The target was the Fe-S cluster assembly protein IscX from Bacteroidota.

Target sequence: MNHFEPPIKWSDHEDVAMALYEKFGDDFTEAKIYRIRFTELIDWVLSLPNFEGTREQANEGHLEQIQAKWVYEWRDNQ

Starting nanobody, numbered sequentially along the chain: QLQLVESGGGLVQPGGSLRLSCEASGFTVGLRNMGWYRQAPGKQRELVAYIYRDGSTIYADSVKGRFTISRDNAKNTVYLQMNSLRPEDTAIYYCAKGSIKKGPDKASYWGKGTPVTVSS

Backbone model:
């Protein structure tokens, strides 16, 4: 029924973070989010449904923003 | 940089209609639960209408049958059509981004609001 699946890119930090929170849920706590190795975070983002980006387009700025927004998403849902 | 910009408020006579718009930037409206809330002077902010990510909707009892929430994903915009307006609908109306898990009682981000006055 829900077929609205817009592409998301490295720069869509809020939408990427929401997708990560939905995938990992509450048990992936703020402390765990801050400890993620960026190589793992890249792999997880590249695996998200409708993600349109490449590994080469990842950079520390995007990853830091995604991580921060994911922490905020987790906090918002406690 | 999240932003919610409400528009369409104003002064209207009882029985009239208004359509409020909420244009979002920094996130995709169609991927989120979204809501309209209102706050009259001296009162607590209350839910008016809420649209879930899947398109289902809920309304406060006081507005059922008169107000309709909708969205246009292409414009990244949420609407509130308000018909048969009454003086008790007078309030500042706020658009809000909803929480993923928490229901309409908790919102994660609010717009600045748009005032609606219903009077003779």

All structures and binding effects described here were predicted, and none was measured.

Applied to the starting nanobody, R32H+I100R+K102L was predicted to strongly disfavor binding. In the parent, CDR1 residue R32 formed salt bridges with target E14 and E73 and lay against M18. In CDR3, I100 nestled among target M18, Y21, E22 and E73, while K102 contacted target N77 and Q78. The mutant could not be placed reliably on the target. Weaker charge pairing and a charge introduced at a partly hydrophobic site were plausible causes, but their effects could not be separated.

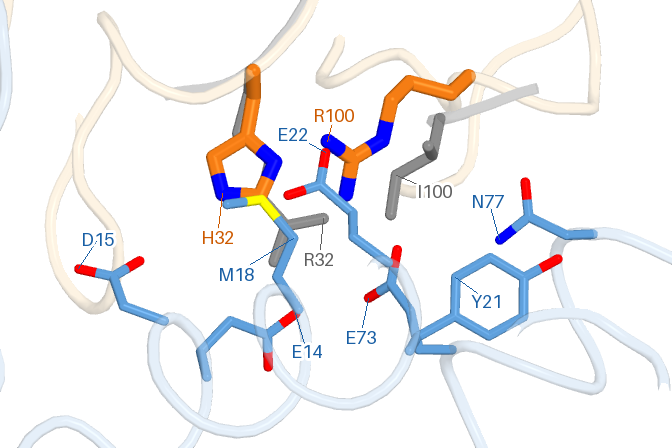
I100R and R32H overlaid on the parent pose near target E14, M18, Y21 and E73, with old side chains gray, new ones orange and target residues blue. These views use one predicted model apiece and draw its polar contacts as dashes; a bond that most other predictions lack is treated as absent in the text.

On the prediction for F27R+T28S+G30N, binding would be much weaker. Within the parent's CDR1, F27 rested on target E14, T28 touched target F4 and hydrogen-bonded to D15 through both backbone and side chain, and G30 only grazed target F4. No dependable complex emerged. Serine retains a hydroxyl but lacks threonine's methyl group, so lost packing at binder position 28, as at 27, may have contributed.

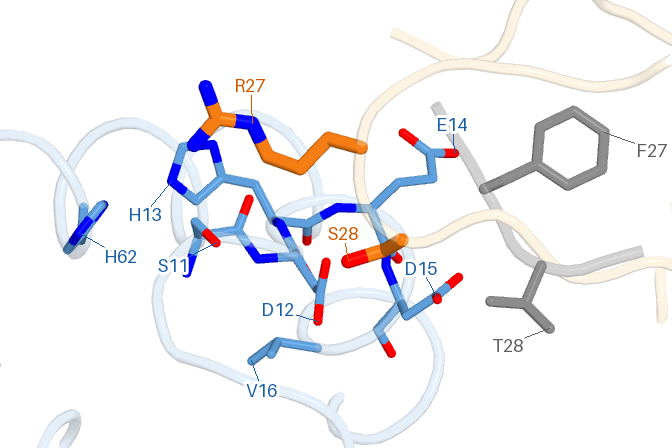
T28S and F27R overlaid on the parent pose near target H13, E14 and D15.

With D54Y, binding was expected to stay about level with the parent. This CDR2 aspartate had no persistent partner, and the tyrosine reached target H3. Binder T28 also shifted from target F4 to P6, and framework residue N73 left target F4. The changes in packing apparently brought no net benefit, and the mutation was not kept.

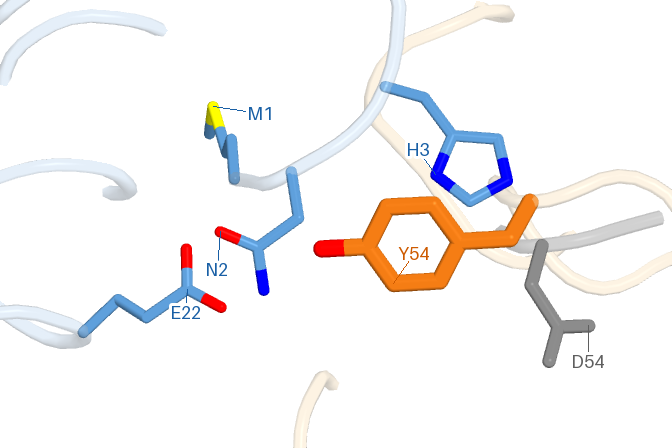
D54Y with target M1, N2, H3 and E22.

In the model, S99R strongly disfavored binding. The small CDR3 serine had hydrogen-bonded to target N77, whereas the arginine mutant had no well-defined bound position. Although a positive charge might seem suited to this acidic target, the long side chain probably fitted poorly at this point in the loop.

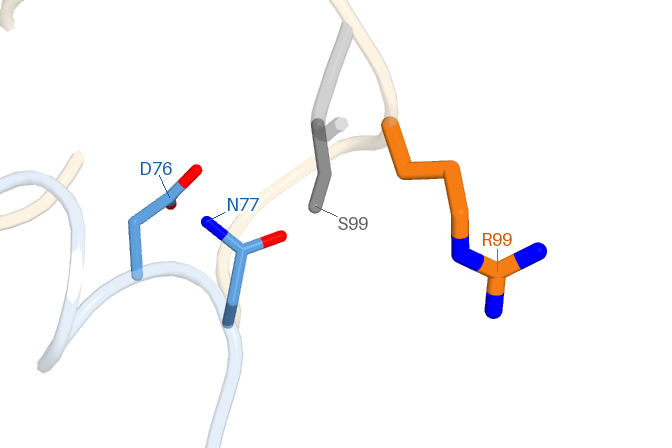
S99R overlaid on the parent pose beside target D76 and N77.

As computed, G30Y would make binding essentially no different. Where the CDR1 glycine had only brushed target F4, tyrosine lay against both F4 and P6, and binder T28 moved from target F4 to P6. The site thus appeared to have room for a ring without rewarding it, and glycine was retained.

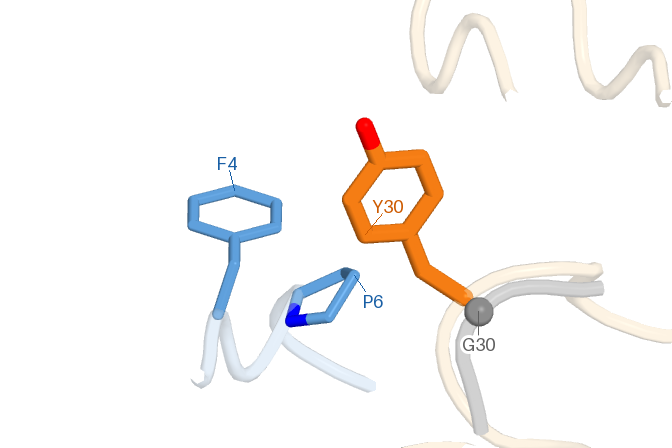
G30Y with target F4 and P6.

Once R53N was introduced, binding was expected to fall sharply relative to the parent. R53 in CDR2 had formed a salt bridge with target E22, and the mutant gave no trustworthy pose. Asparagine is shorter and uncharged, which suggested that the reach and charge of arginine were important here.

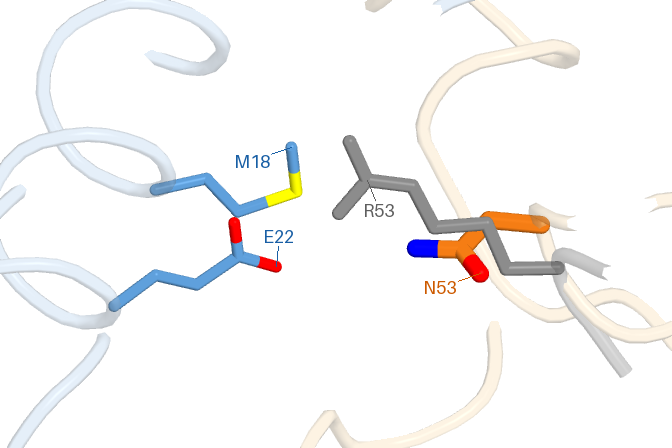
R53N with target M18 and E22.

Applied to the parent, T28S+K101R+K102D was computed to weigh heavily against binding. Binder K101 had formed a salt bridge with target D26 and a backbone hydrogen bond to N77, while binder K102 lay along target N77 and bonded to the backbone of Q78. The mutant's placement was uncertain. Aspartate may have been repelled by the target's acidic C-terminal region, although the changes at binder T28 and K101 could also have contributed.

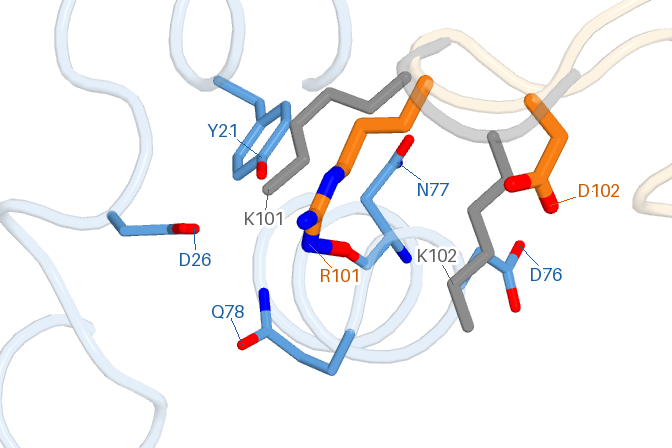
K101R and K102D with target Y21, D26, D76, N77 and Q78.

K101R alone would, by prediction, make binding weaker. It preserved the positive charge that had paired with target D26, yet no reliable complex was obtained. Charge alone therefore seemed insufficient, perhaps because the broad guanidinium group fitted less well than lysine's compact amine.

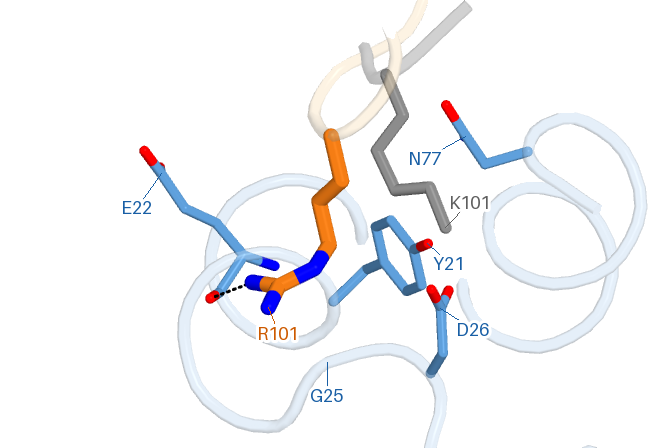
K101R with target Y21, E22, D26 and N77.

With K101M, binding was expected to decrease relative to the parent. Methionine resembles the flexible stem of lysine but cannot form the salt bridge with target D26, and the binding mode was again unresolved. Together with the arginine mutant, this suggested that the position needed both the charge and the shape of lysine.

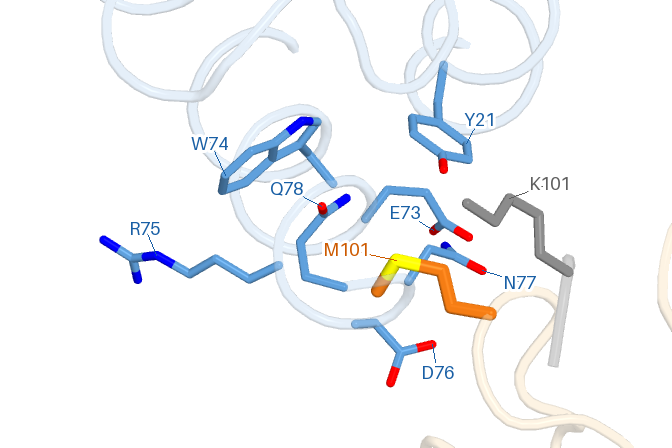
K101M overlaid on the parent pose near target Y21, E73, W74 and N77.

The combination L31N+I100R+K102S strongly disfavored modelled binding. In the parent, L31 of CDR1 sat against target P6, D15 and M18, and binder I100 also covered M18 along with target Y21. Both hydrophobic side chains became polar or charged, and the lysine that reached target Q78 was replaced by a short serine. No credible pose resulted. Loss of nonpolar packing was a reasonable explanation, though no single mutation could be blamed.

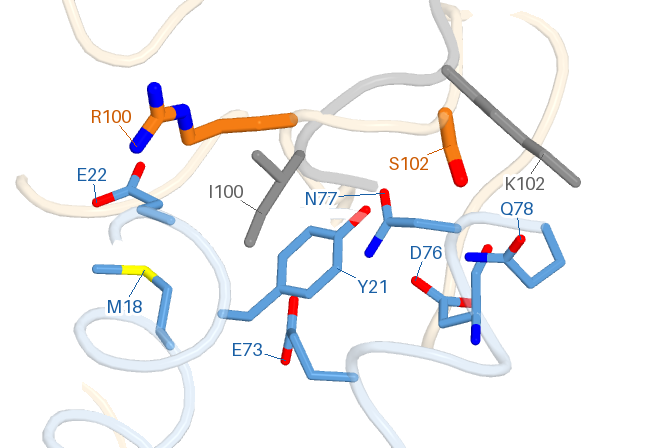
I100R and K102S overlaid on the parent pose near target M18, Y21, N77 and Q78.

On the prediction for I100L, binding would be stronger. Leucine kept the packing against target M18, Y21 and E73 but gave up the contact with E22 and the backbone hydrogen bond to N77. Its neighbor in the binder, K101, gained a hydrogen bond to target Y21. Moving the side-chain branch one carbon outward may have let the loop settle better while remaining hydrophobic. This mutant became the parent.

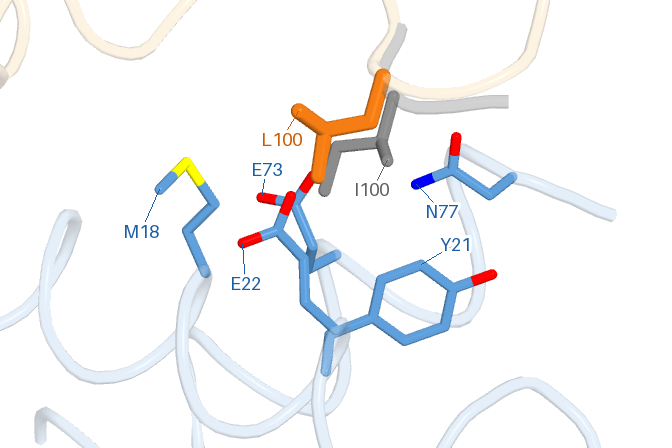
I100L with target M18, Y21, E22, E73 and N77.

Once D54L+K97H+K101Q was added, binding was expected to drop far below that of the new parent. Binder D54 had scarcely met target M1, but K97 and K101 in CDR3 had formed salt bridges with target E14 and D26, respectively. The mutant could not be positioned with confidence. Removal of the lysine charges was the likeliest cause, consistent with K101M, although these mutations were not tested separately.

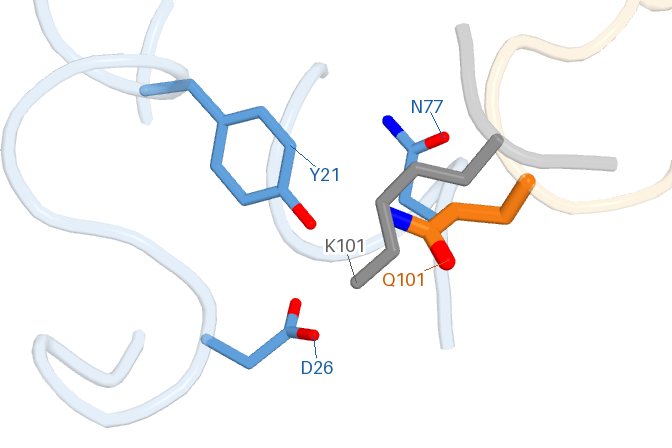
K101Q overlaid on the parent pose near target Y21, D26 and N77.

Applied to the parent, S99T+D105G+A107P in CDR3 was predicted to favor binding. Position 99 exchanged its hydrogen bond to target N77 for packing against D76, while positions 105 and 107 had no lasting target contact before or after. Binder R53 gained a salt bridge with target E5, and binder K102 a hydrogen bond to the backbone of target D76. In CDR1, T28 moved from target F4 to P6, and L31 lost touch with target F4 and M18. Glycine and proline may have reshaped the loop, and removing an aspartate may have eased repulsion from the acidic target. No mutation could be credited alone, and all three were carried forward.

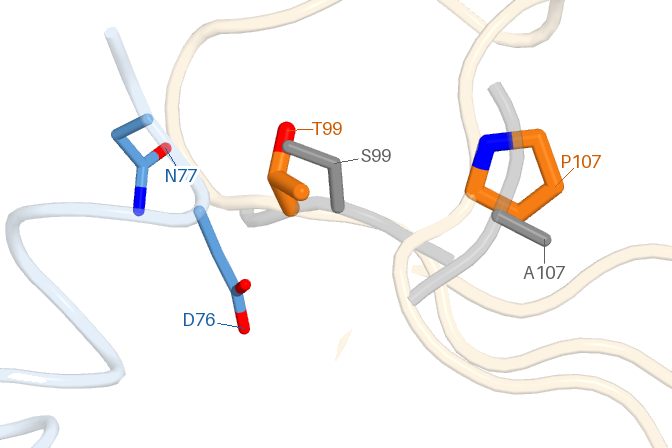
S99T and A107P with target D76 and N77.

As modelled, R32Y would make binding much weaker. Tyrosine preserved the hydrogen bond to the backbone of target E14 and the packing against M18, and added a hydrogen bond to D15, but the salt bridges with E14 and E73 disappeared. Binder R53 also lost its pairing with target E5. Gains elsewhere, including a salt bridge from binder K97 to target E14, apparently could not replace an arginine that engaged both glutamates.

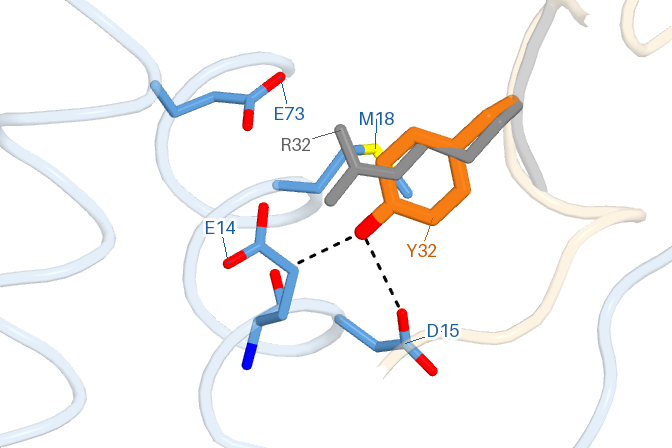
R32Y with target E14, D15, M18 and E73.

With L100H, binding was expected to decrease greatly. In the current parent, L100 lay against target Y21 and E22 and made a backbone hydrogen bond to N77. Histidine kept all of these and added a hydrogen bond to target E22, so the contacts did not explain the result. One possibility was the cost of partly burying a polar ring where leucine had been.

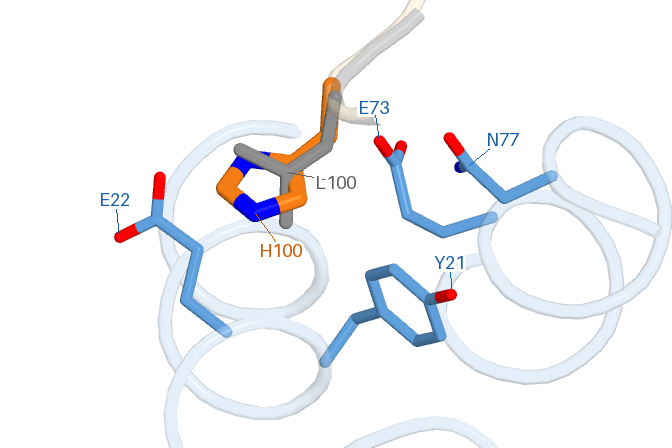
L100H with target Y21, E22, E73 and N77.

Introduced into the parent, T99R was computed to disfavor binding. Arginine still leaned on target D76 and now hydrogen-bonded to its backbone, but binder K102 lost its own bond to that backbone. Added contacts elsewhere, such as binder K97 pairing with target E14, did not rescue the mutant. Taken with S99R, the result suggested that position 99 was better served by a small side chain.

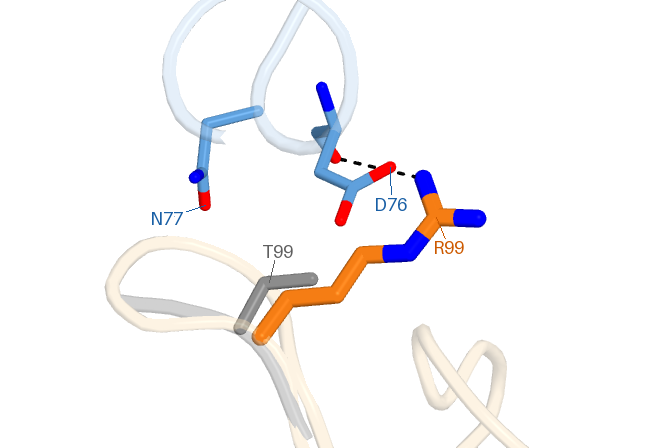
T99R with target D76 and N77.

K102E would, on this prediction, make binding far weaker. Lysine had bonded to the backbone of target D76 and rested on N77, whereas glutamate held no stable contact. Neighboring CDR3 contacts were rearranged, with T99 leaving target D76 and L100 shifting from target E22 to M18. The reversed charge was probably repelled by the acidic end of the target, as suspected for the mutant containing K102D.

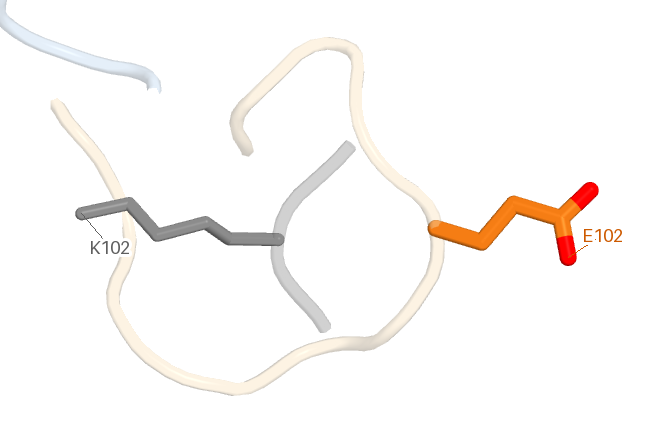
K102E, with the parent overlaid on the mutant pose and no target residue near enough to be drawn.

Once G30V was introduced, binding was expected to increase relative to the parent. The CDR1 glycine had no consistent contact in this background, while valine settled against target P6 without other contacts changing. A compact hydrophobic group plausibly suited the proline ring. Tyrosine had also reached target P6 without benefit, but in an earlier parent, so either size or background could explain the difference. G30V was kept.

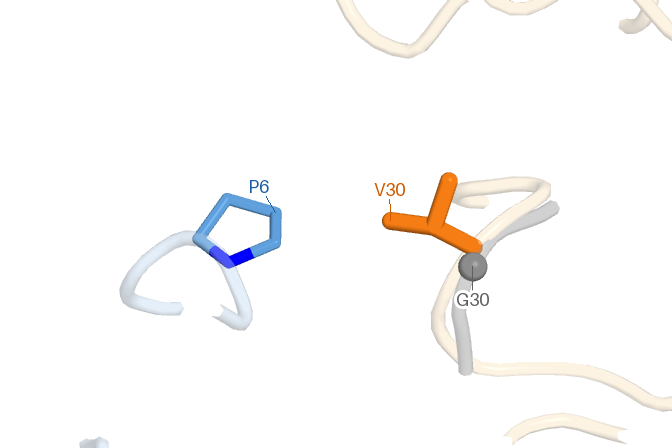
G30V with target P6.

The best design overall carried G30V+S99T+I100L+D105G+A107P. It was predicted to bind far better than the starting nanobody, and its interface was modelled with confidence.

Final sequence: QLQLVESGGGLVQPGGSLRLSCEASGFTVVLRNMGWYRQAPGKQRELVAYIYRDGSTIYADSVKGRFTISRDNAKNTVYLQMNSLRPEDTAIYYCAKGTLKKGPGKPSYWGKGTPVTVSS

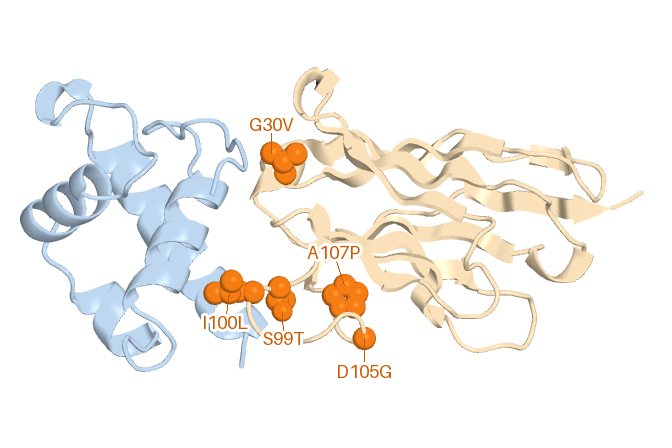
The whole final complex, with the target pale blue, the binder pale orange and side chains that differ from the start shown as orange spheres.

Overall, the predictions favored a binder that met the acidic surface of IscX with precisely placed positive charges. These were arginine at binder position 32 for target E14 and E73, arginine at 53 for target E5 and E22, lysine at 101 for target D26, and lysine at 102 beside target D76 and N77. Around them, the predictions favored modestly sized packing residues: leucine at 100 against target Y21 and valine at 30 against target P6. Position 99 suited a small side chain, with threonine against target D76 favored in combination with glycine at 105 and proline at 107. Binder T28, hydrogen-bonded to target D15, and binder L31, against target E5 and D15, also belonged to the interface, though neither was varied alone.

The changes to avoid, according to the predictions, were removing or reversing the key positive charges and placing a polar or charged residue at binder position 100. Arginine was disfavored at 99 and 101 despite the target's acidity, and extra hydrogen bonds did not make up for a side chain of unsuitable size or chemistry.